# Antibody mutations at the predicted interface with GlpE

The starting design is an antibody Fv with no well-defined predicted position on its target, the bacterial thiosulfate sulfurtransferase GlpE. All structures and outcomes here are computed from predictions of the interface, not measured.

Target sequence: MSTFKHLSVDQAQQLLQDDNCQIVDIRDQQSYSLNHIEGATHLHNENVAGFVDAADKNAPLIVYCYHGNSSQGAAQYFANQGFAEVYSMDGGFEQWRQLYPSVSDN

Starting design: VH: QVQLVESGGGVVQPGRSLRLSCASSGFTYDDPPMHWVRQPPGKGLEWVAFIWSDGSIKYYSDSVKGRFTISRDNSKNTVYLQMNSLRAEDTALYYCARPEEDDIFSTLFAYWGQGTLVTVSS VL: EIVLTQSPSSLSASVQDRVTITCRASQVISIFLAWFQQKPGKAPKLLIYAGTLLQSGVPSRFRGSGSGTDFTLTISSLQPEDFATYYCQQYLNNPFTFGGGTKVDIK

Backbone model:
Amino acid sequence: MSTFKHLSVDQAQQLLQDDNCQIVDIRDQQSYSLNHIEGATHLHNENVAGFVDAADKNAPLIVYCYHGNSSQGAAQYFANQGFAEVYSMDGGFEQWRQLYPSVSDN
Amino acid sequence: QVQLVESGGGVVQPGRSLRLSCASSGFTYDDPPMHWVRQPPGKGLEWVAFIWSDGSIKYYSDSVKGRFTISRDNSKNTVYLQMNSLRAEDTALYYCARPEEDDIFSTLFAYWGQGTLVTVSS
Amino acid sequence: EIVLTQSPSSLSASVQDRVTITCRASQVISIFLAWFQQKPGKAPKLLIYAGTLLQSGVPSRFRGSGSGTDFTLTISSLQPEDFATYYCQQYLNNPFTFGGGTKVDIK
């Protein structure tokens, strides 16, 4: 039975150093534009299906939200779609921004 | 203990106004988008209005556009629904509801209050 | 506006029966469908979101399935506390809409 794994912010930072790792931000557009993890794809209602269709399902995928709660459900969704290695980042972006750099679209 | 508490319901005549309040407490994320959902007695659920976290964006169902105004005061963790020109069909139990977090995998209505009853009759 | 059609509107079932409720959307809503349980005098309670994902604290006998336009809520072994009205709700686009409800009675 496919399922996701938990990942700490520190573990996520390390995993992201591998060029093959994918990362998605499921927060709202304003929050993403204001500040997000470098390299994160913003997922929203209109592009989630396209992301699933196009993504390399054998590459690691990190999913994050604000606090690490809703990203668990999202990670399970991606595991159900055939992603072989899916992580939900505990603490979410709010913990990430306390410890590591982030980028802005603004 | 997370909690949403609606207040301000009552019995009013058609054409009159009421203002509902929804106070939130105990949540880690204090300023989510907020919704009002109503349920006429013995009937189903109807979404009424939405307000964005900072109050900058508001949406209304067609049945209430022009008559109802949603607003918020984040310093008090409170959302309001100003209901003008009330009609008999506005009679319902009014709930406020919020997501866990504002993202595409959080449903809009993860948490609900107990509801406050509005009865519009002559 | 996206109309959700639930069926059946009501049903009677015995404890430990398998119960199936359907919800059909008038247009494609991808996975953006939630299921709620409501008992008399209580606020609705979230059961399933994103079509198939179980909300924390909800018993595993509840299962959501489907995507696109056709969705199903299944209760694999009905328990006495499951007698309630169930609503589907789409959250793809405003106006956000609910199905008409399905009342599940004990028999």

Antibody residues are marked heavy or light and numbered sequentially along each chain, not by an antibody convention. Each trial is made from, and compared with, the best design so far, called the baseline.

## 1. Heavy Ile57 and light Thr52

With heavy Ile57 to Lys in CDR-H2 and light Thr52 to Ile in CDR-L2, computed binding goes up. The antibody now takes a defined position, with light Ile52 against target Met1, while heavy Lys57 makes no consistent contact. A nonpolar side chain plausibly suits methionine better than threonine does, but the trial cannot separate the two mutations. Both enter the baseline.

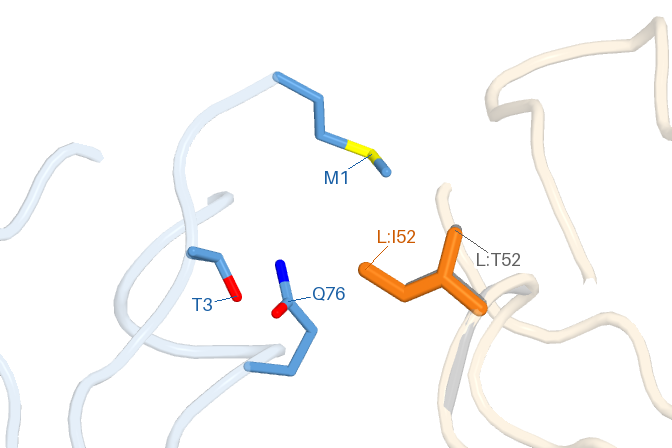
Light Thr52 to Ile near target Met1, Thr3 and Gln76, with the old antibody overlaid on the new pose, the old side chain gray, the new one orange and target residues blue. Here and below, any dashes link polar atoms that lie close in one sampled model; the discussion ignores those that don't recur across predictions.

## 2. Heavy Asp102

Heavy Asp102 to Ser, in CDR-H3, leaves predicted affinity about the same. The aspartate rests on target Cys65 and Tyr66 and hydrogen-bonds to Ser70 and the Tyr66 backbone. The smaller, neutral serine only grazes the target. However, heavy Glu100 gains a hydrogen bond to target Asn69 and heavy Glu101 meets target Cys65, which may offset the loss. The baseline is unchanged.

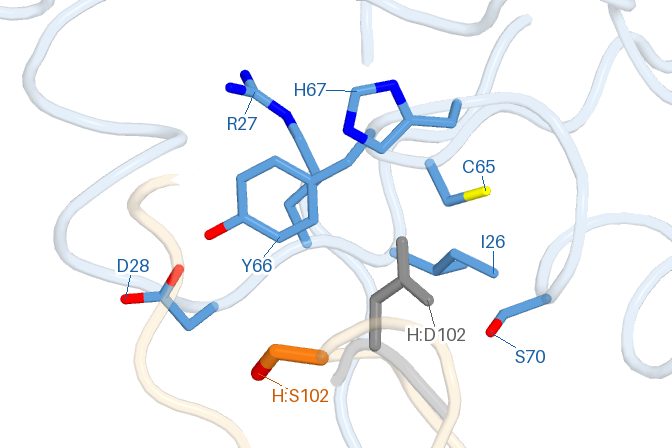
Heavy Asp102 to Ser among target Ile26, Asp28, Cys65, Tyr66 and Ser70.

## 3. Heavy Asp102 and Asp103

When heavy Asp102 to Ser is paired with heavy Asp103 to Glu, computed binding stays roughly level. Heavy Ser102 trades the aspartate's contacts for packing against target Ile26 and a hydrogen bond to its backbone. Heavy Asp103 only brushes target Ser70, whereas the glutamate lies against target Arg27 and Asp28 and forms a main-chain hydrogen bond with Ile26. The loop seems to exchange one set of contacts for another of similar worth. Neither mutation is kept.

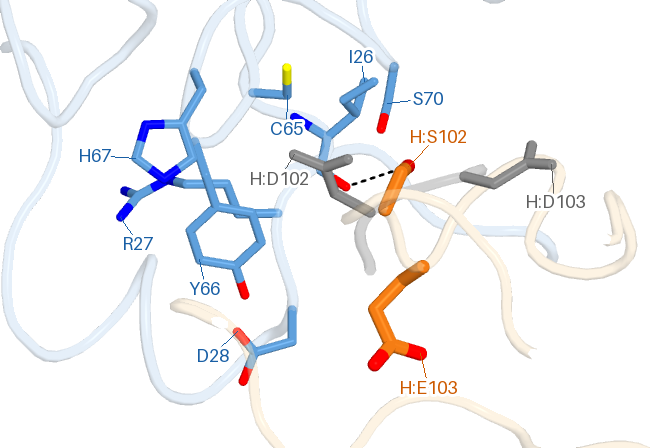
Heavy Asp102 to Ser and Asp103 to Glu, with target Ile26, Arg27, Asp28, Tyr66 and Ser70.

## 4. Heavy Tyr29, Asp102 and Ile104

Heavy Tyr29 to Gln in CDR-H1, with heavy Asp102 to Pro and Ile104 to Phe in CDR-H3, makes little difference to predicted affinity. The glutamine loses the tyrosine's contact with target Tyr66, and the proline touches Tyr66 without the aspartate's hydrogen bonds. The phenylalanine keeps the isoleucine's partners, target Ile26, Leu43, His44 and Val48, and adds Asn45. The antibody shifts, and heavy Asp103 gains a hydrogen bond to target Ser70. Gains and losses appear to cancel, and the baseline stands.

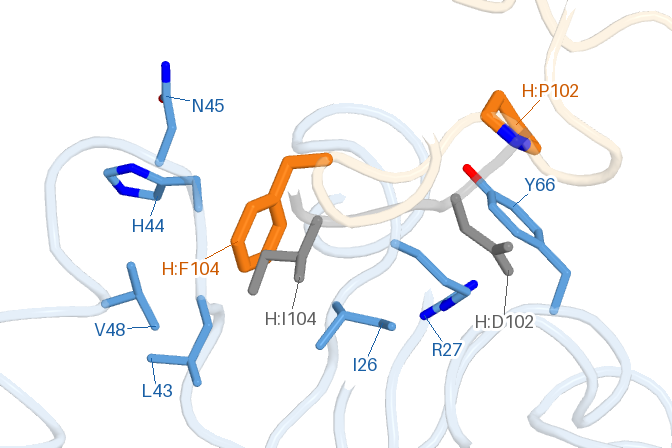
Heavy Ile104 to Phe and Asp102 to Pro, with target Ile26, His44, Asn45, Val48 and Tyr66.

## 5. Heavy Tyr29 and light Phe32

After heavy Tyr29 to His and light Phe32 to Trp, the latter in CDR-L1, computed binding goes down sharply. In the baseline, both positions meet aromatic rings: heavy Tyr29 contacts target Tyr66, and light Phe32 contacts target Tyr77. The variant cannot be placed reliably, so its contacts are unknown. Both replacements are aromatic too, suggesting that ring size or polarity matters at one site or both. The mutations are dropped.

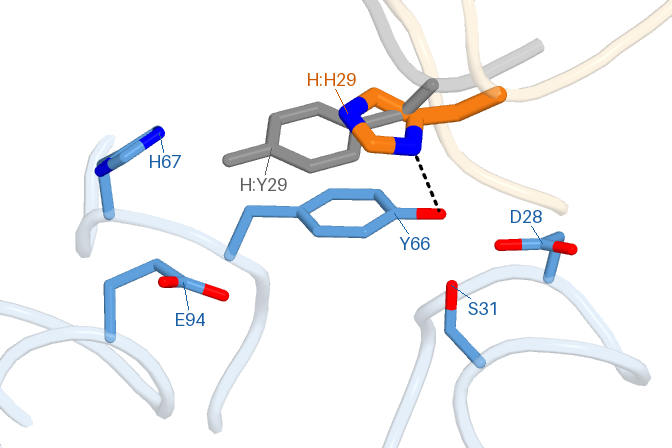
Heavy Tyr29 to His, shown with target Asp28, Tyr66 and His67.

## 6. Light Ile31 and Ile52

Light Ile31 to Val in CDR-L1, combined with the reversion of light Ile52 to Thr, gives lower predicted affinity. In the baseline, light Ile31 lies against target Gln76, Tyr77 and Asn80, and light Ile52 against target Met1. Both mutations remove nonpolar surface, and the variant has no dependable pose. Either could be responsible on this evidence, and both isoleucines stay in the baseline.

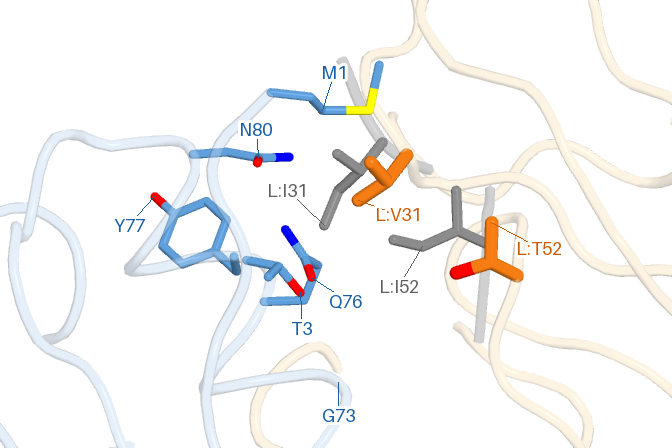
Light Ile31 to Val and Ile52 to Thr, with target Met1, Gln76, Tyr77 and Asn80.

## 7. Heavy Tyr29, Asp102 and Phe105

With heavy Tyr29 to Val, Asp102 to Tyr and Phe105 to Ala, predicted affinity is much lower. The mutations remove the ring that meets target Tyr66 at heavy position 29 and the CDR-H3 ring that meets target Tyr77 at heavy position 105. They also replace a small hydrogen-bonding residue with a bulky one. No clear pose emerges to show which change matters most, and none is retained.

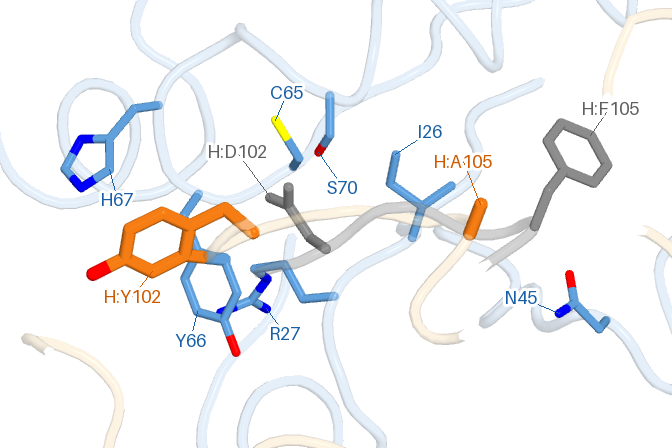
Heavy Asp102 to Tyr and Phe105 to Ala, with target Ile26, Asn45, Cys65, Tyr66 and Ser70.

## 8. Light Ser30, Tyr49 and Leu53

This trial combines light Ser30 to Asp in CDR-L1, Tyr49 to Phe in the framework and Leu53 to Val in CDR-L2, and computed binding goes up substantially. Light Asp30 keeps the serine's hydrogen bond to target Asn80. Light Phe49 settles against target Asn69 and Gly73, which the tyrosine only skims. Light Val53 retains target Gln72 but not Phe4, and light Ile52 leaves target Met1.

Glycine exposes the backbone of a helix, so removing a hydroxyl and shortening a neighbor may let the light chain fit more closely around target Gly73. This trial isolates no single cause. All three mutations join the baseline.

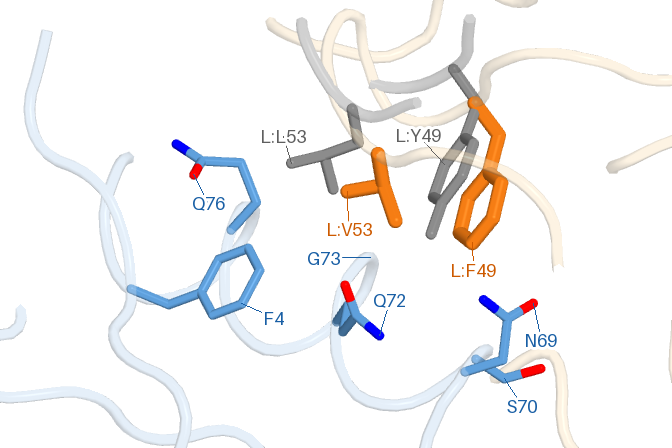
Light Leu53 to Val and Tyr49 to Phe, with target Phe4, Asn69, Gln72 and Gly73.

## 9. Heavy Glu101 and light Ile31

Heavy Glu101 to Gln in CDR-H3 and light Ile31 to Phe together give far lower predicted affinity. In the baseline, the glutamate has only marginal contact with target Asp28 and Tyr66, while the isoleucine sits against target Tyr77 and Asn80. A phenyl ring may be too large beside that helix, but the variant has no reliable pose, and the lost charge could also matter. Both mutations are discarded.

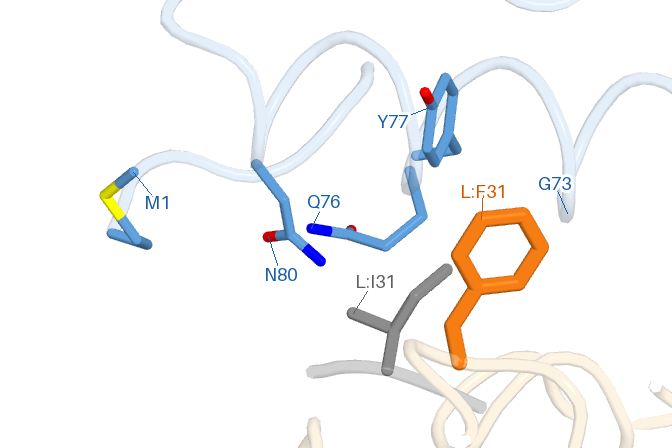
Light Ile31 to Phe, shown with target Gln76, Tyr77 and Asn80.

## 10. Heavy Phe105

On mutation of heavy Phe105 to Ser alone, computed binding goes down steeply. The phenylalanine rests against target Tyr77, whereas the serine loses that partner and scarcely reaches target Ser70. Heavy Asp102 also loses its contacts with target Cys65 and Tyr66. New hydrogen bonds from heavy Glu100 and Glu101 do not make up the difference. The ring probably provides both nonpolar packing and support for the loop, and it stays in the baseline.

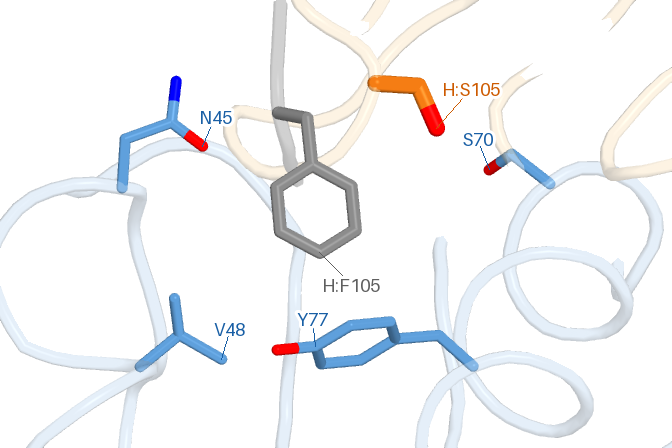
Heavy Phe105 to Ser among target Asn45, Val48, Ser70 and Tyr77.

## 11. Light Ile31

With light Ile31 to Val on its own, predicted affinity is higher. Shorter by one carbon, the side chain contacts target Gln76 and Tyr77 instead of Tyr77 and Asn80, and the antibody moves. Heavy Glu101 and Asp103 gain hydrogen bonds to target Ser70, while heavy Asp102 leaves target Cys65 and Tyr66. The smaller residue may allow a better overall seating, and it is carried forward. The result also points to light Ile52 to Thr as the likely cause of the loss in trial 6, although the backgrounds differ.

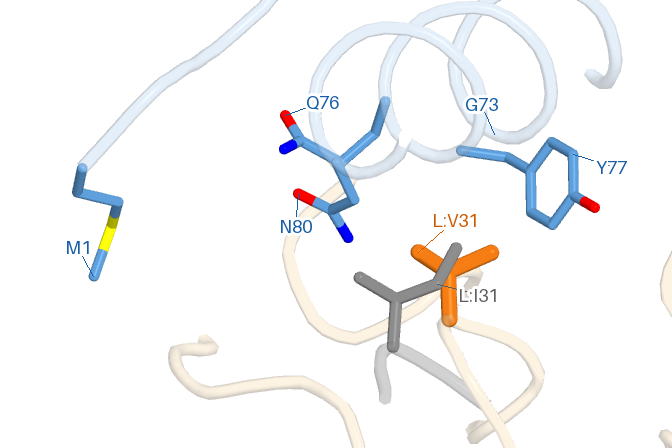
Light Ile31 to Val beside target Gly73, Gln76, Tyr77 and Asn80.

## 12. Heavy Glu101 and Ile104

Heavy Glu101 to Ser and Ile104 to Leu are made together, and computed binding goes up. The serine keeps contact with target Tyr66 but gives up the glutamate's hydrogen bonds to target Ser70. Where the isoleucine touches target Leu43 and His44, the leucine reaches Ile26, His44, Asn45 and Val48, and its main chain hydrogen-bonds to that of Ile26. Elsewhere, light Asp30 gains hydrogen bonds to target Asn80 and Gln81.

Leucine branches farther from the backbone than isoleucine, which may suit this partly nonpolar patch, though its effect is not separated from the serine's. Both mutations pass into the baseline.

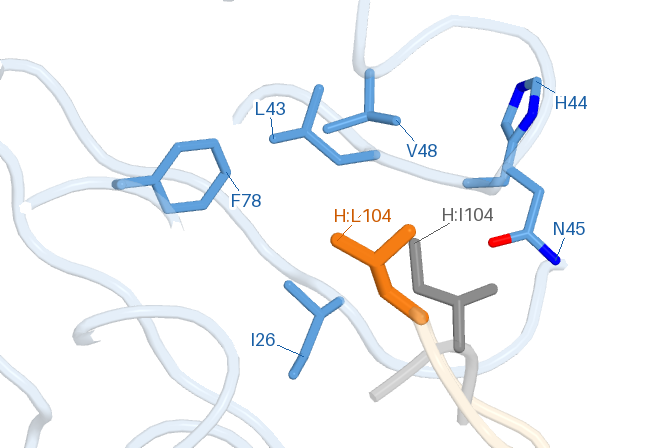
Heavy Ile104 to Leu among target Ile26, Leu43, His44, Asn45 and Val48.

## 13. Heavy Tyr29 and Leu104

For heavy Tyr29 to Lys with Leu104 to Trp, predicted affinity is much lower. The tyrosine lies against target Tyr66 and His67 and hydrogen-bonds to His67, while the lysine finds no stable partner. The tryptophan keeps target Asn45 and Val48 but loses His44 and Ile26, including the main-chain bond. It may be too bulky to sit as leucine does, although either mutation could account for the decline. Neither is adopted.

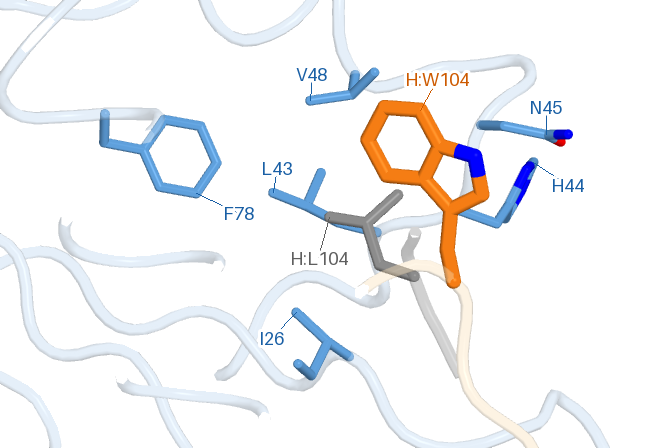
Heavy Leu104 to Trp among target Ile26, His44, Asn45 and Val48.

## 14. Heavy Trp52 and Phe105, light Val53

With heavy Trp52 to Ser in CDR-H2, heavy Phe105 to Asn and light Val53 to Ile, computed binding goes down by a wide margin. The serine loses a faint contact with target Asn45, and the asparagine keeps target Ala74 but not Tyr77. The isoleucine touches target Phe4 and Gln72, as valine does in this baseline, yet light Phe49 parts from target Gly73. Losing the ring at heavy position 105 echoes trial 10, but the other mutations may contribute. The baseline holds.

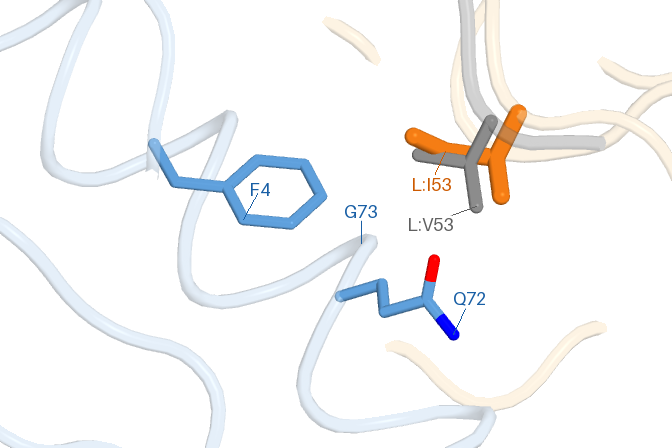
Light Val53 to Ile beside target Phe4, Gln72 and Gly73.

## 15. Light Phe49 and Phe96

Light Phe49 to Tyr, together with light Phe96 to Ala in CDR-L3, leaves predicted affinity far lower. Light Phe49 sits against target Gly73, whereas the tyrosine only grazes Gly73 and Ser70. The antibody shifts, breaking the hydrogen bonds from heavy Asp103 to target Ser70 and from heavy Leu104 to target Ile26. The hydroxyl may hinder a close approach to the helix. Light position 96 makes no lasting target contact in either form, but its ring could support the neighboring loops. Both mutations are set aside.

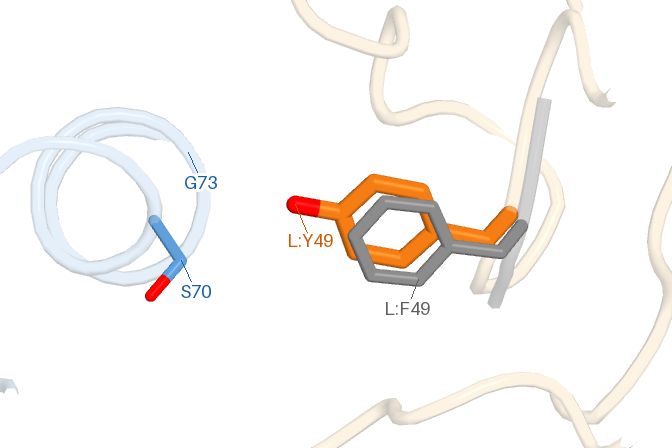
Light Phe49 to Tyr near target Ser70 and Gly73, with the old antibody overlaid on the new pose.

## 16. Light Val53

When light Val53 to Leu is the only mutation, computed binding goes down sharply. Both residues contact target Phe4 and Gln72, so their own partners do not explain the difference. With leucine, however, light Phe49 and Ala50 both lose target Gly73, suggesting that the longer side chain holds its neighbors off the helix. This supports a role for valine in the gain of trial 8, and it is retained.

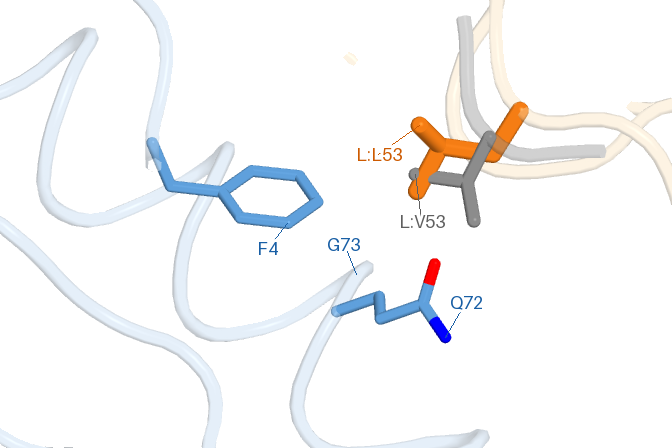
Light Val53 to Leu beside target Phe4, Gln72 and Gly73.

## 17. Light Asp30, Phe32 and Val53

With light Asp30 to Ala, Phe32 to Gln and Val53 to Asn, predicted affinity is much lower. The alanine loses the hydrogen bonds to target Asn80 and Gln81, and the glutamine leaves target Tyr77 for the backbone of Asn45. As the antibody shifts, the asparagine moves from target Phe4 and Gln72 to Gly73, Tyr77 and Asn80. Heavy Phe105 loses target Tyr77, and heavy Asp102 approaches the like charge of target Asp28. The new polar contacts appear to be poor substitutes for the lost packing, and none of the mutations is kept.

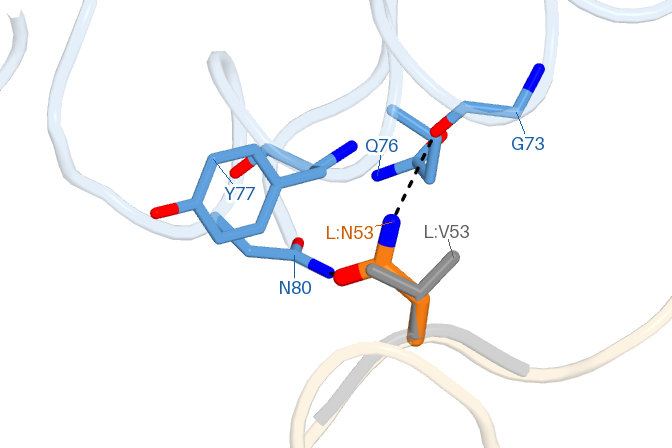
Light Val53 to Asn near target Gly73, Tyr77 and Asn80, with the old antibody overlaid on the new pose.

## The resulting design

The best design is the baseline set in trial 12. Its predicted affinity is far higher than the starting design's, and its interface is modelled with confidence. It carries heavy Lys57, Ser101 and Leu104, and light Asp30, Val31, Phe49, Ile52 and Val53.

Final design: VH: QVQLVESGGGVVQPGRSLRLSCASSGFTYDDPPMHWVRQPPGKGLEWVAFIWSDGSKKYYSDSVKGRFTISRDNSKNTVYLQMNSLRAEDTALYYCARPESDDLFSTLFAYWGQGTLVTVSS VL: EIVLTQSPSSLSASVQDRVTITCRASQVIDVFLAWFQQKPGKAPKLLIFAGIVLQSGVPSRFRGSGSGTDFTLTISSLQPEDFATYYCQQYLNNPFTFGGGTKVDIK

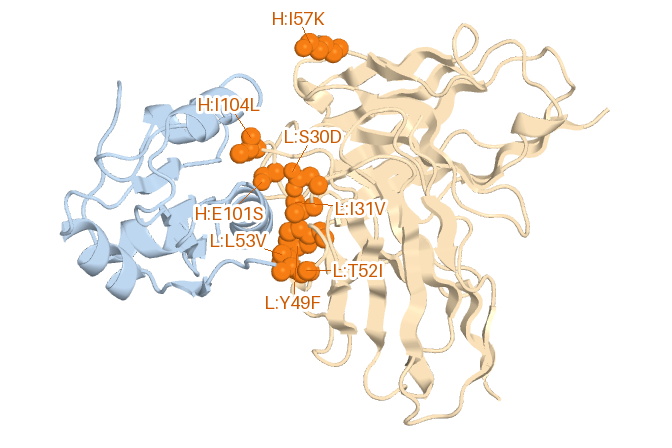
The whole final complex, with the target pale blue, the antibody pale orange and side chains that differ from the start as orange spheres.

## What the predictions favor

Along the target helix bearing Gly73 and Tyr77, the predictions favor compact side chains next to aromatic ones. Single mutations give the firmest evidence: phenylalanine over serine at heavy 105, valine over isoleucine at light 31, and valine over leucine at light 53. Combined mutations give weaker support to light Phe32 against target Tyr77, light Phe49 against target Gly73, light Ile52 against target Met1, and light Asp30 as a hydrogen-bond partner for target Asn80 and Gln81.

On the neighboring loops, the favored design places a medium-sized nonpolar residue, heavy Leu104, against target Ile26 and Val48, with heavy Asp103 bonding to target Ser70. Heavy Tyr29 meets target Tyr66 and His67, although one combination replaces it without a net cost. Heavy positions 102 and 103 also accept some substitutions with little change in computed binding.

The predictions disfavor added bulk at light 31 and 53 and the loss of rings around target Tyr77, and possibly tryptophan at heavy 104 or tyrosine at light 49. Where packing against the helix is lost, new hydrogen bonds elsewhere generally fail to restore predicted affinity.